Client: The target is a ZAD domain-containing protein from Drosophila: MSENEGSLTRRIAFVNPNDLDLTDCCRICKCRATVENGIKLRPLFNGRRLTRIIANTVHIEIKDIQGLPRFLCEKCLNILKTFSIFQVDFRRSEEEFKMAIEARRTYQMDTLMEFSTAIEMEKQRENDQKNAALVTNFLKKAKKTSKSKSKLQN

The starting design is this minibinder: MIYLLVLSFETKEKAEWYKDIFFFLVDLEEDTDDVRAEITEDNGETYFLKIYFKNPEKYQFAIKIL

Here is the predicted structure of the unmutated complex.
């Protein structure tokens, strides 16, 4: 006999209901700072920096509610630093790939334009050769006509 | 001589986020004599995170990441 209400209301088993004080542990991993273990805790709510980083990392807006932990251990802080570095690296990679695709497109367009230019230059060269041949033939005919006229005058 | 790192963003929120990352990576709560950060906007379309360093070699790890 199972009930659906238990999936979201699961009780945290490490907490004694009669002595509910969660303030002496890390807000994320629940580790406790004792004299013996040397674990150091850092303030979580000293400004908005850490809460904004957490919100951008895991999309959770952590609030300073009475009775809840107000600190993070150094392990969890280092994990957050690692995530922050990953996010920056990933964003940089995405931007670099985006720029590379655009550069490829530009190169392909420039190559097509160079090919089109070469075709037009060949057309121009062919037209210049054709026109030069026409001028040469015209000058040949004019020279023959002038020579024939000179013969007739004699 | 002051070294200046400039990053540009489409929104103020992204510029604030990268500023938070930088100060988090270098374990500083706010500006110091050695490091100052500001966010400026140009034409309301682009936001610049400007980080000024007196001694940038101390922070090269974070500069290279950003």
């Amino acid at each position: 006999m199972s009930e659906n209400e238990g999936s979201l209301t699961r009780r945290i088993a490490f907490v004694n209901p009669n002595d509910l004080d969660l303030t002496d542990c890390c807000r994320i991993c629940k580790c406790r700072a004792t004299v013996e273990n040397g674990i150091k805790l850092r303030p979580l709510f000293n400004g908005r920096r850490l809460t904004r980083i957490i919100a951008n990392t895991v999309h959770i807006e952590i609030k300073d509610i009475q009775g809840l932990p107000r600190f993070l251990c150094e392990k969890c802080l280092n994990i957050l630093k690692t995530f922050s570095i990953f996010q920056v690296d990933f964003r940089r990679s995405e931007e670099e790939f985006k720029m590379a695709i655009e550069a490829r497109r530009t190169y392909q367009m420039d190559t097509l334009m160079e090919f089109s230019t070469a075709i037009e230059m060949e057309k121009q060269r062919e037209n210049d050769q054709k026109n030069a041949a026409l001028v040469t033939n015209f000058l040949k005919k004019a020279k023959k006509t002038s020579k024939s006229k000179s013969k007739l005058q004699n | 001589m002051i070294y200046l790192l400039v990053l540009s963003f489409e929104t103020k929120e992204k510029a604030e986020w990268y500023k938070d990352i930088f100060f988090f990576l270098v374990d500083l709560e706010e500006d110091t004599d050695d490091v100052r950060a500001e966010i400026t906007e140009d034409n309301g379309e682009t936001y610049f995170l400007k980080i000024y360093f007196k001694n940038p070699e101390k922070y090269q790890f974070a500069i290279k990441i950003l």

Consultant: All structures and outcomes here come from computation, not from experimental measurement.

Client: The first step is I21V. In the binder's first helix, Ile21 packs against the target's Ser84 and Val88. What happens?

Consultant: The modelled interaction gets stronger, making this the current lead. Val21 touches only Ser84, while the binder's Trp17 now reaches Val88. Binder Lys14 also no longer sits near the like-charged target Arg91, though Asp20 loses the target's Ile53. The smaller side chain may let the helix settle more comfortably.

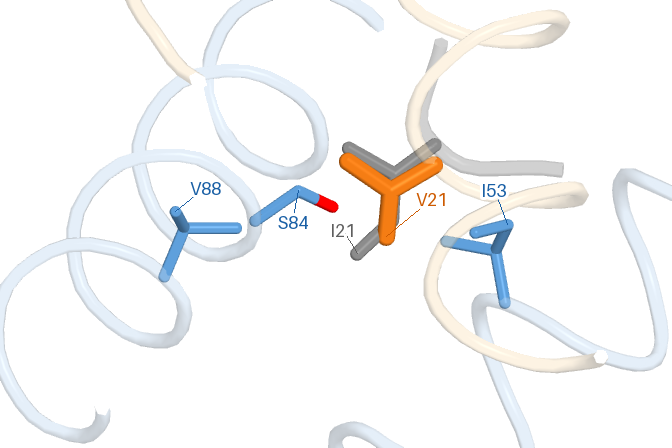
I21V is shown with target Ile53, Ser84 and Val88, with the old side chain gray, the new one orange and target residues blue. Throughout, dashed lines are the polar contacts of just the one model drawn; only those that persist from model to model count as bonds in the text.

Client: What about F23W with I65W? Phe23 lies against the target's Arg49. Ile65, in the binder's second helix, touches target Ile85 and Val88, and its backbone hydrogen-bonds to Arg92.

Consultant: The pair ranks far lower, and the prediction finds no reliable placement for the binder. Added bulk is a plausible cause, but this step cannot say which tryptophan matters.

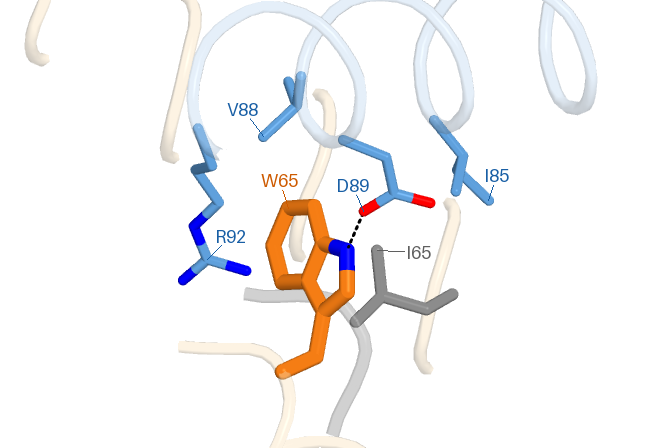
I65W is drawn beside target Ile85, Val88, Asp89 and Arg92.

Client: Next is F24L. The lead's Phe24, in the first helix, sits among the target's Leu50, Ile53, Leu80 and Lys81.

Consultant: The predicted effect is negative. Leu24 keeps Ile53 and Lys81 but misses both target leucines, so it probably fills this greasy patch less well here. Binder Asp20 regains Ile53, but Leu28 loses a backbone hydrogen bond to target Arg49, and Ile65 loses Val88.

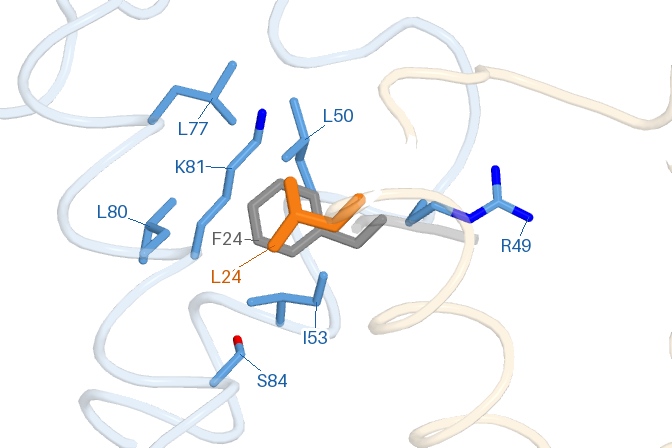
F24L appears with target Arg49, Leu50, Ile53, Leu77, Leu80, Lys81 and Ser84.

Client: And E29D? Glu29, in the loop after the first helix, makes a backbone hydrogen bond to the target's Arg49.

Consultant: It ranks about the same, so the lead keeps Glu29. Asp29 preserves the backbone bond and adds a hydrogen bond to target Asn46. Either acid length seems acceptable.

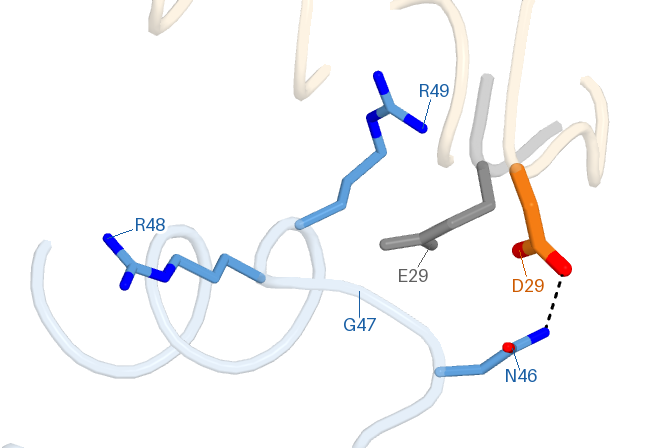
E29D is shown near target Asn46, Gly47, Arg48 and Arg49.

Client: Suppose that loop takes D27L and E29R. Asp27 forms salt bridges with the target's Arg42 and Lys81, and Glu29 has its backbone bond to Arg49.

Consultant: The modelled interaction gets much weaker, with no trustworthy bound arrangement. Removing both acids and adding a positive charge probably clashes with this basic part of the target, though the mutations' separate shares are unknown.

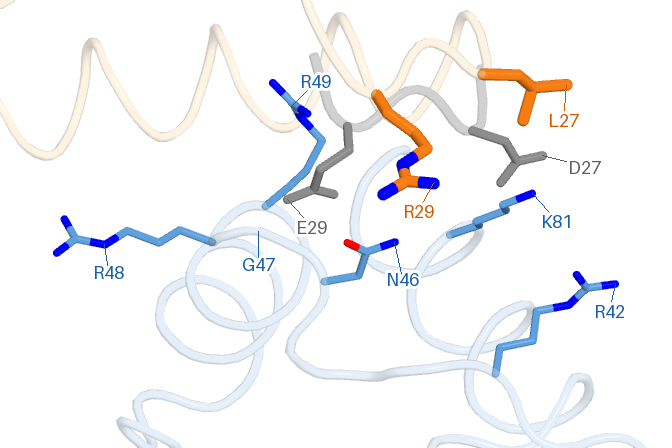
E29R and D27L are drawn with target Arg42, Asn46, Gly47, Arg48, Arg49 and Lys81.

Client: What does W17F do? Trp17, in the first helix, rests against the target's Asn56, Gln87, Val88 and Arg91.

Consultant: That variant ranks lower. Phe17 holds on to Asn56, Gln87 and Arg91 but no longer reaches Val88. Tryptophan's broader ring system seems better able to span this surface.

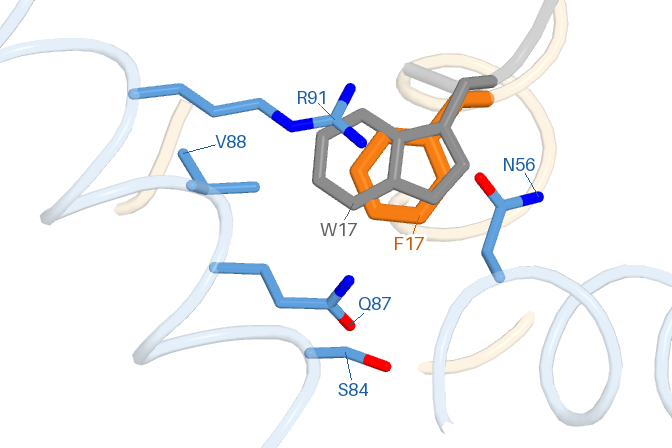
W17F appears beside target Asn56, Ser84, Gln87, Val88 and Arg91.

Client: Now take I65W alone. Ile65 still touches the target's Ile85 and Val88, with its backbone bonded to Arg92.

Consultant: The predicted effect is strongly negative. Trp65 retains Ile85 and the backbone bond but loses Val88, and binder Tyr18 comes away from target Arg91. The site probably cannot accommodate such a large ring. This mutation could account for the earlier double-tryptophan result by itself.

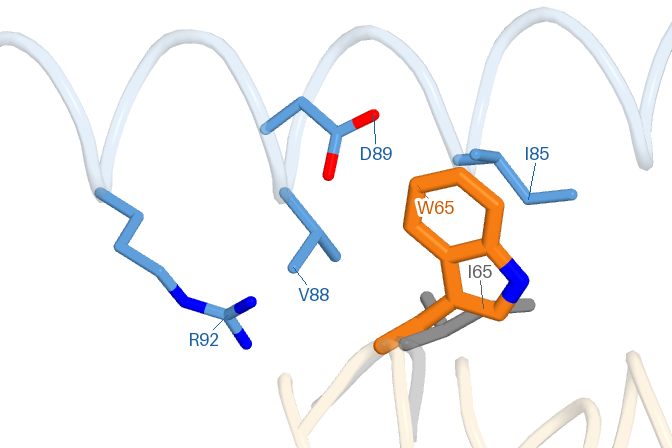
I65W is shown with target Ile85, Val88, Asp89 and Arg92.

Client: How about E10F with Y18F? Glu10, in a loop, only grazes the target's Lys98. Tyr18, in the first helix, packs against target Val88 and Arg91.

Consultant: Together they make the modelled interaction weaker. Phe10 finds no consistent partner, and Phe18 keeps Val88 but loses Arg91. The missing hydroxyl could matter, as could an exposed greasy ring at position 10, but neither is tested separately.

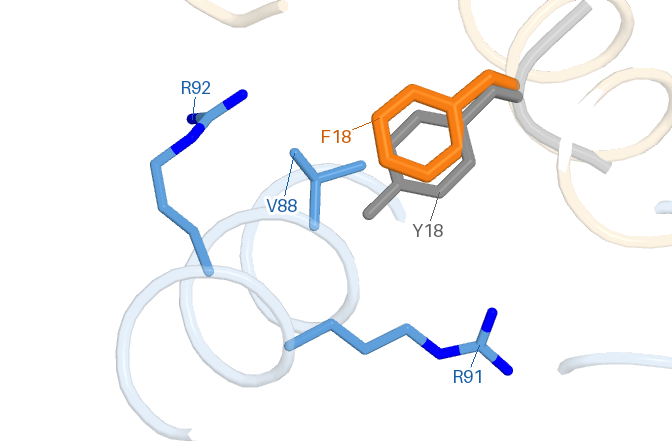
Y18F is drawn with target Val88, Arg91 and Arg92.

Client: The next step combines K19A with F24L. Lys19, in the first helix, just brushes the target's Arg49, while Phe24 contacts Leu50, Ile53, Leu80 and Lys81.

Consultant: This ranks higher, and both mutations join the current lead. Ala19 still hardly meets Arg49. Leu24 touches Ile53, Lys81 and, this time, Leu80. Binder Asp20 regains Ile53, while Leu28 loses its backbone bond to Arg49. Since F24L alone ranks lower on the same background, K19A makes the difference, perhaps by removing a positive charge near Arg49. Whether it helps without Leu24 is unknown.

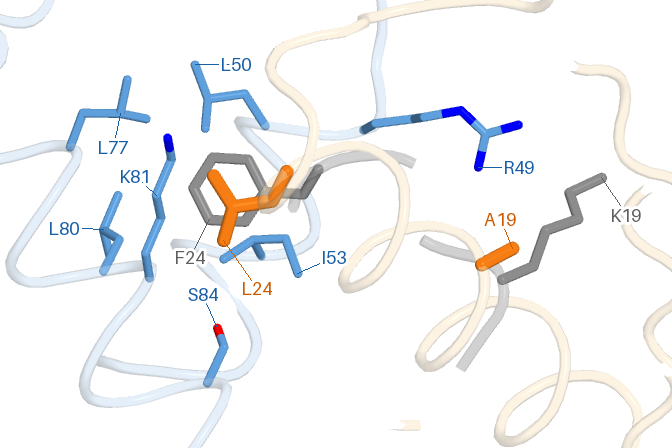
F24L and K19A are shown with target Arg49, Leu50, Ile53, Leu77, Leu80, Lys81 and Ser84.

Client: And V6I? Val6 is in the binder's first strand and has no regular contact with the target.

Consultant: The predicted effect is neutral, and Val6 stays. Ile6 makes no lasting contact either, as one might expect of a conservative swap away from the interface.

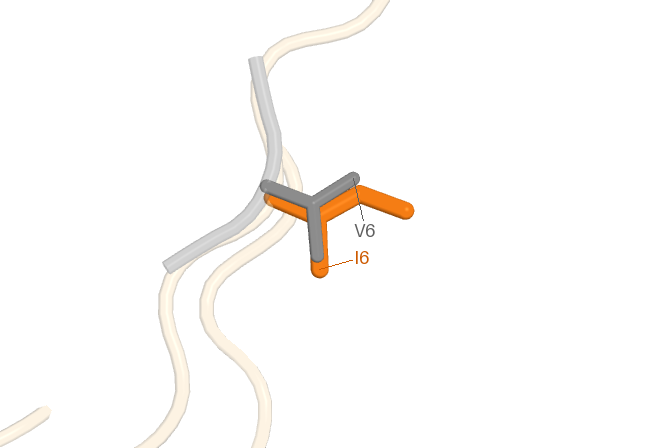
V6I is shown with no target residue near enough to draw.

Client: What about L25Y with I65A? Leu25, in the first helix, packs against the target's Lys81 and Ile85. Ile65 also touches Ile85 and keeps its backbone bond to Arg92.

Consultant: The variant ranks much lower and has no dependable docked position. Both original residues meet Ile85, so enlarging one while shrinking the other may spoil the fit around it. Either mutation could be responsible.

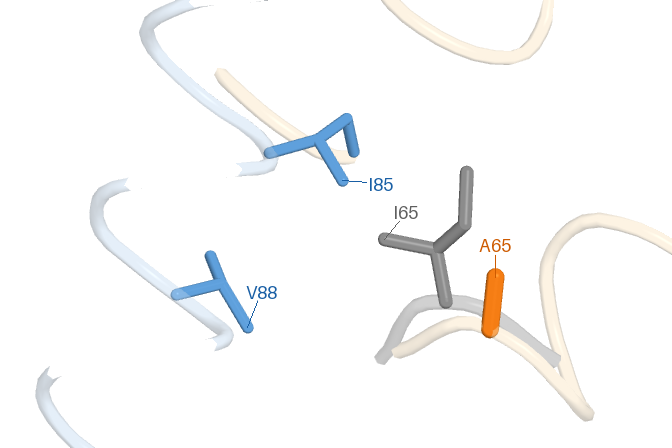
I65A appears beside target Ile85 and Val88.

Client: Next come E29R and D31G. In the current lead, Glu29 lies against the target's Asn46 and Gly47, hydrogen-bonds to the backbone of Arg49 and Leu50, and bonds to Arg49 through its own backbone. Asp31, in the same loop, only skims Arg49.

Consultant: The modelled interaction gets far weaker. Arg29 scarcely touches Asn46, and Gly31 has no steady partner. The damage spreads along the binder's helix: Asp20 loses its salt bridge to Arg49, Leu24 loses Leu80, and Leu25 loses Lys81. Arginine cannot accept hydrogen bonds from backbone amides as glutamate can, and the loop's lost negative charge probably hurts too.

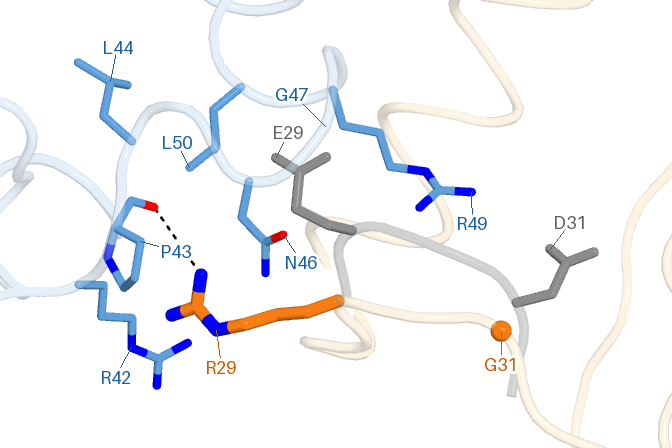
E29R and D31G are drawn with target Arg42, Pro43, Leu44, Asn46, Gly47, Arg49 and Leu50.

Client: What follows from L24M with L25V? Leu24 contacts the target's Ile53, Leu80 and Lys81, and Leu25 contacts Lys81 and Ile85.

Consultant: The predicted effect is large and negative. Met24 actually reaches further, adding target Leu50 and Leu77, but Val25 keeps only Ile85. Binder Glu29 also loses Gly47 and its bond to the backbone of Arg49. Wider contact at one position is no guarantee, and the shorter valine or a shifted loop may outweigh it.

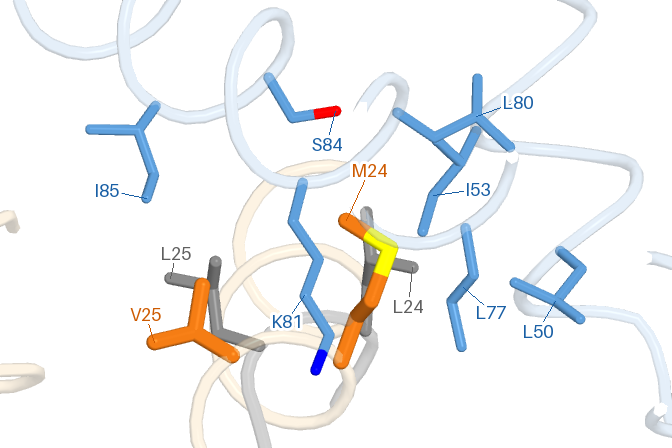
L24M and L25V are shown with target Leu50, Ile53, Leu77, Leu80, Lys81, Ser84 and Ile85.

Client: Consider F23W, D27G and L28I together. Phe23 rests on the target's Arg49, Asp27 pairs with Arg42 and Lys81, and the loop's Leu28 has only a glancing contact with Arg49.

Consultant: They rank far below the lead. Trp23 stays on Arg49 and Ile28 gains a backbone bond to it, but Gly27 makes no stable contact. Binder Asp20 loses its Arg49 salt bridge, Leu24 loses Leu80, and Leu25 loses Lys81. Removing Asp27's charge is a likely contributor, though it is not isolated.

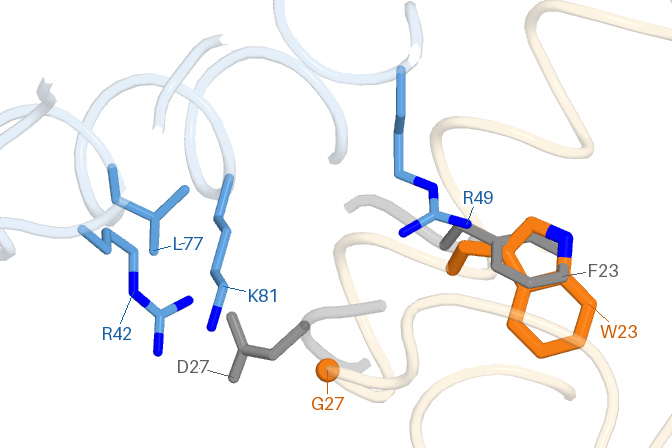
D27G and F23W appear with target Arg42, Arg49, Leu77 and Lys81.

Client: And L25E with E29L? Leu25 sits against the target's Lys81 and Ile85, while Glu29 touches Asn46 and Gly47 and hydrogen-bonds with Arg49 and Leu50.

Consultant: The modelled interaction gets much weaker, and the binder's placement becomes uncertain. Net charge is unchanged, which suggests that location matters: an acid replaces a residue facing greasy Ile85, and a hydrocarbon replaces a hydrogen-bond acceptor.

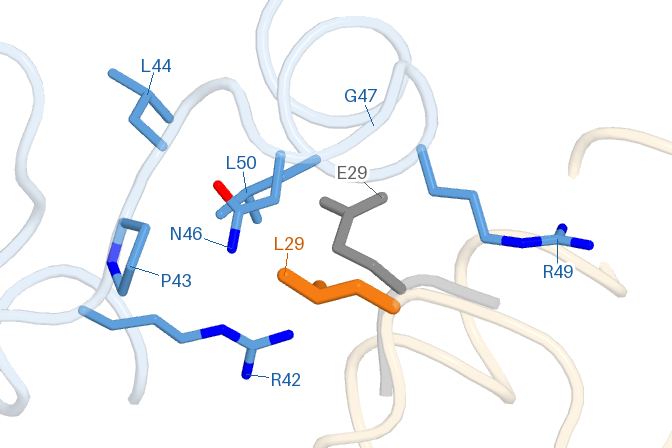
E29L, laid onto the earlier design's pose, is drawn with target Arg42, Pro43, Leu44, Asn46, Gly47, Arg49 and Leu50.

Client: What about W17N? Trp17 still spans the target's Asn56, Gln87, Val88 and Arg91.

Consultant: It ranks far lower. Asn17 hydrogen-bonds to Arg91 but gives up all that packing. Binder Leu24 gains target Leu77, while Glu29 loses Gly47 and its bond to the backbone of Arg49. Together with the phenylalanine result, this suggests that position 17 needs a broad aromatic surface.

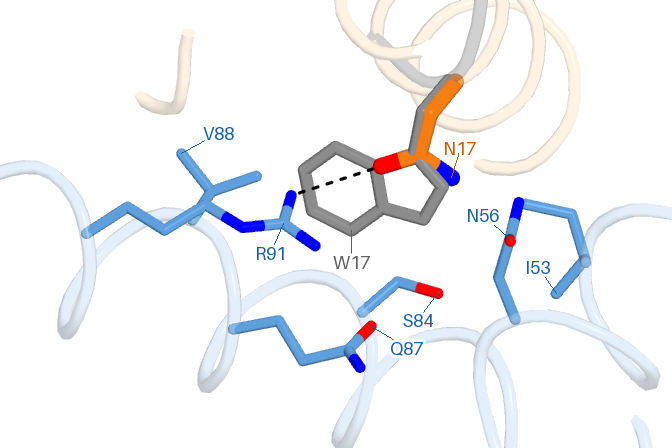
W17N is shown with target Ile53, Asn56, Ser84, Gln87, Val88 and Arg91.

Client: Now Y18M, L24I and E29K. In this lead, Tyr18 packs only against the target's Val88, and Leu24 against Ile53, Leu80 and Lys81. Glu29 has its contacts with Asn46, Gly47, Arg49 and Leu50.

Consultant: The predicted effect is sharply negative. Met18 keeps Val88, Ile24 trades Ile53 and Leu80 for Arg49 and Leu50, and Lys29 retains just Asn46 and its own backbone bond to Arg49. Binder Ser8 and Phe9 pick up target Arg91 as Trp17 loses it, and Asp27 no longer pairs with Lys81. The binder seems to shift, with a positive charge at position 29 again one suspect.

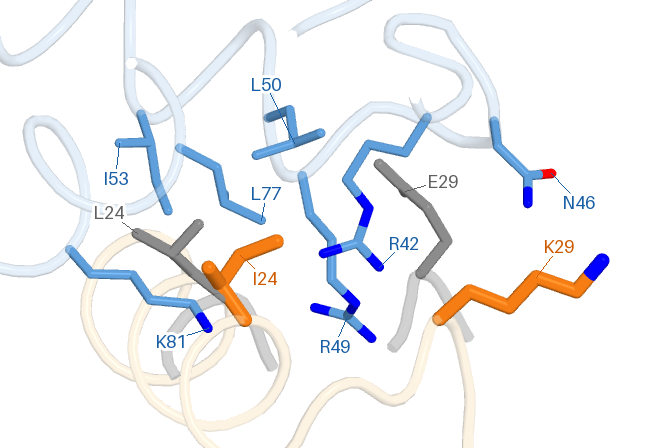
L24I and E29K are drawn with target Arg42, Asn46, Arg49, Leu50, Ile53, Leu77 and Lys81.

Client: What do E29D, E30D and I65T do together? Glu29 engages the target's Asn46, Gly47, Arg49 and Leu50, and its loop neighbor Glu30 has no consistent contact. Ile65 touches target Ile85, with a backbone bond to Arg92.

Consultant: The modelled interaction gets stronger, and all three are carried forward. Asp29 gives up the old hydrogen bonds, stays against Asn46 and forms a salt bridge with target Arg42. Asp30 forms one with Arg49, and Thr65 preserves Ile65's contacts. Binder Leu28 gains a backbone bond to Arg42, and Phe61 now meets Ile85. The shorter acids may line up better with the arginines, but no mutation can take sole credit, and E29D alone is neutral on an earlier lead.

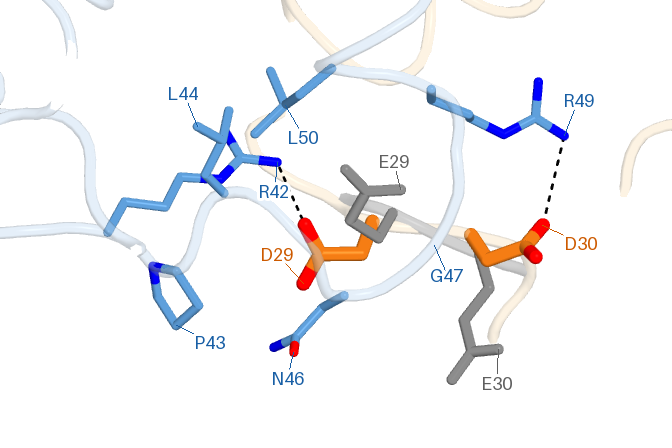
E29D and E30D appear with target Arg42, Pro43, Leu44, Asn46, Gly47, Arg49 and Leu50.

Client: Which design comes out best overall?

Consultant: The one carrying K19A, I21V, F24L, E29D, E30D and I65T. It ranks far higher than the start, and its interface is predicted with confidence. Its sequence is: MIYLLVLSFETKEKAEWYADVFFLLVDLDDDTDDVRAEITEDNGETYFLKIYFKNPEKYQFAIKTL

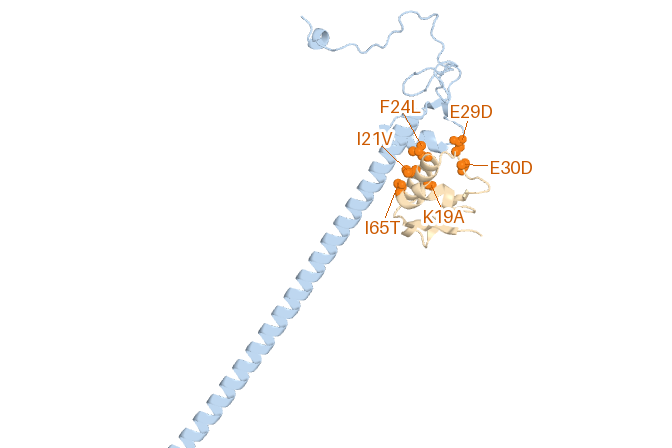
The whole final complex is shown with the target pale blue, the binder pale orange and side chains that differ from the start as orange spheres.

Client: So what does this target want from a binder?

Consultant: The predictions favor a helix with well-fitted hydrophobic side chains, followed by an acidic loop. On the binder, they favor tryptophan at 17 across the target's Asn56, Gln87, Val88 and Arg91, and a compact valine at 21 against Ser84. Tyr18 covers target Val88, Phe23 rests on Arg49, and Leu24 and Leu25 cover Leu80, Lys81 and Ile85, although leucine at 24 comes out ahead only alongside Ala19. In the second helix, Phe61 and a modestly sized threonine or isoleucine at 65 meet Ile85, while the backbone at 65 and 66 bonds to target Arg92.

Acids suit the target's basic patch: binder Asp20 pairs with Arg49 and Arg52, Asp27 with Arg42 and Lys81, Asp29 with Arg42, and Asp30 with Arg49.

The clearest things to avoid are a smaller residue at 17 and tryptophan at 65. On the less direct evidence of combined mutations, the predictions also favor leaving Leu25 alone, retaining the acids at 27 and 29, and keeping positive charge out of that loop.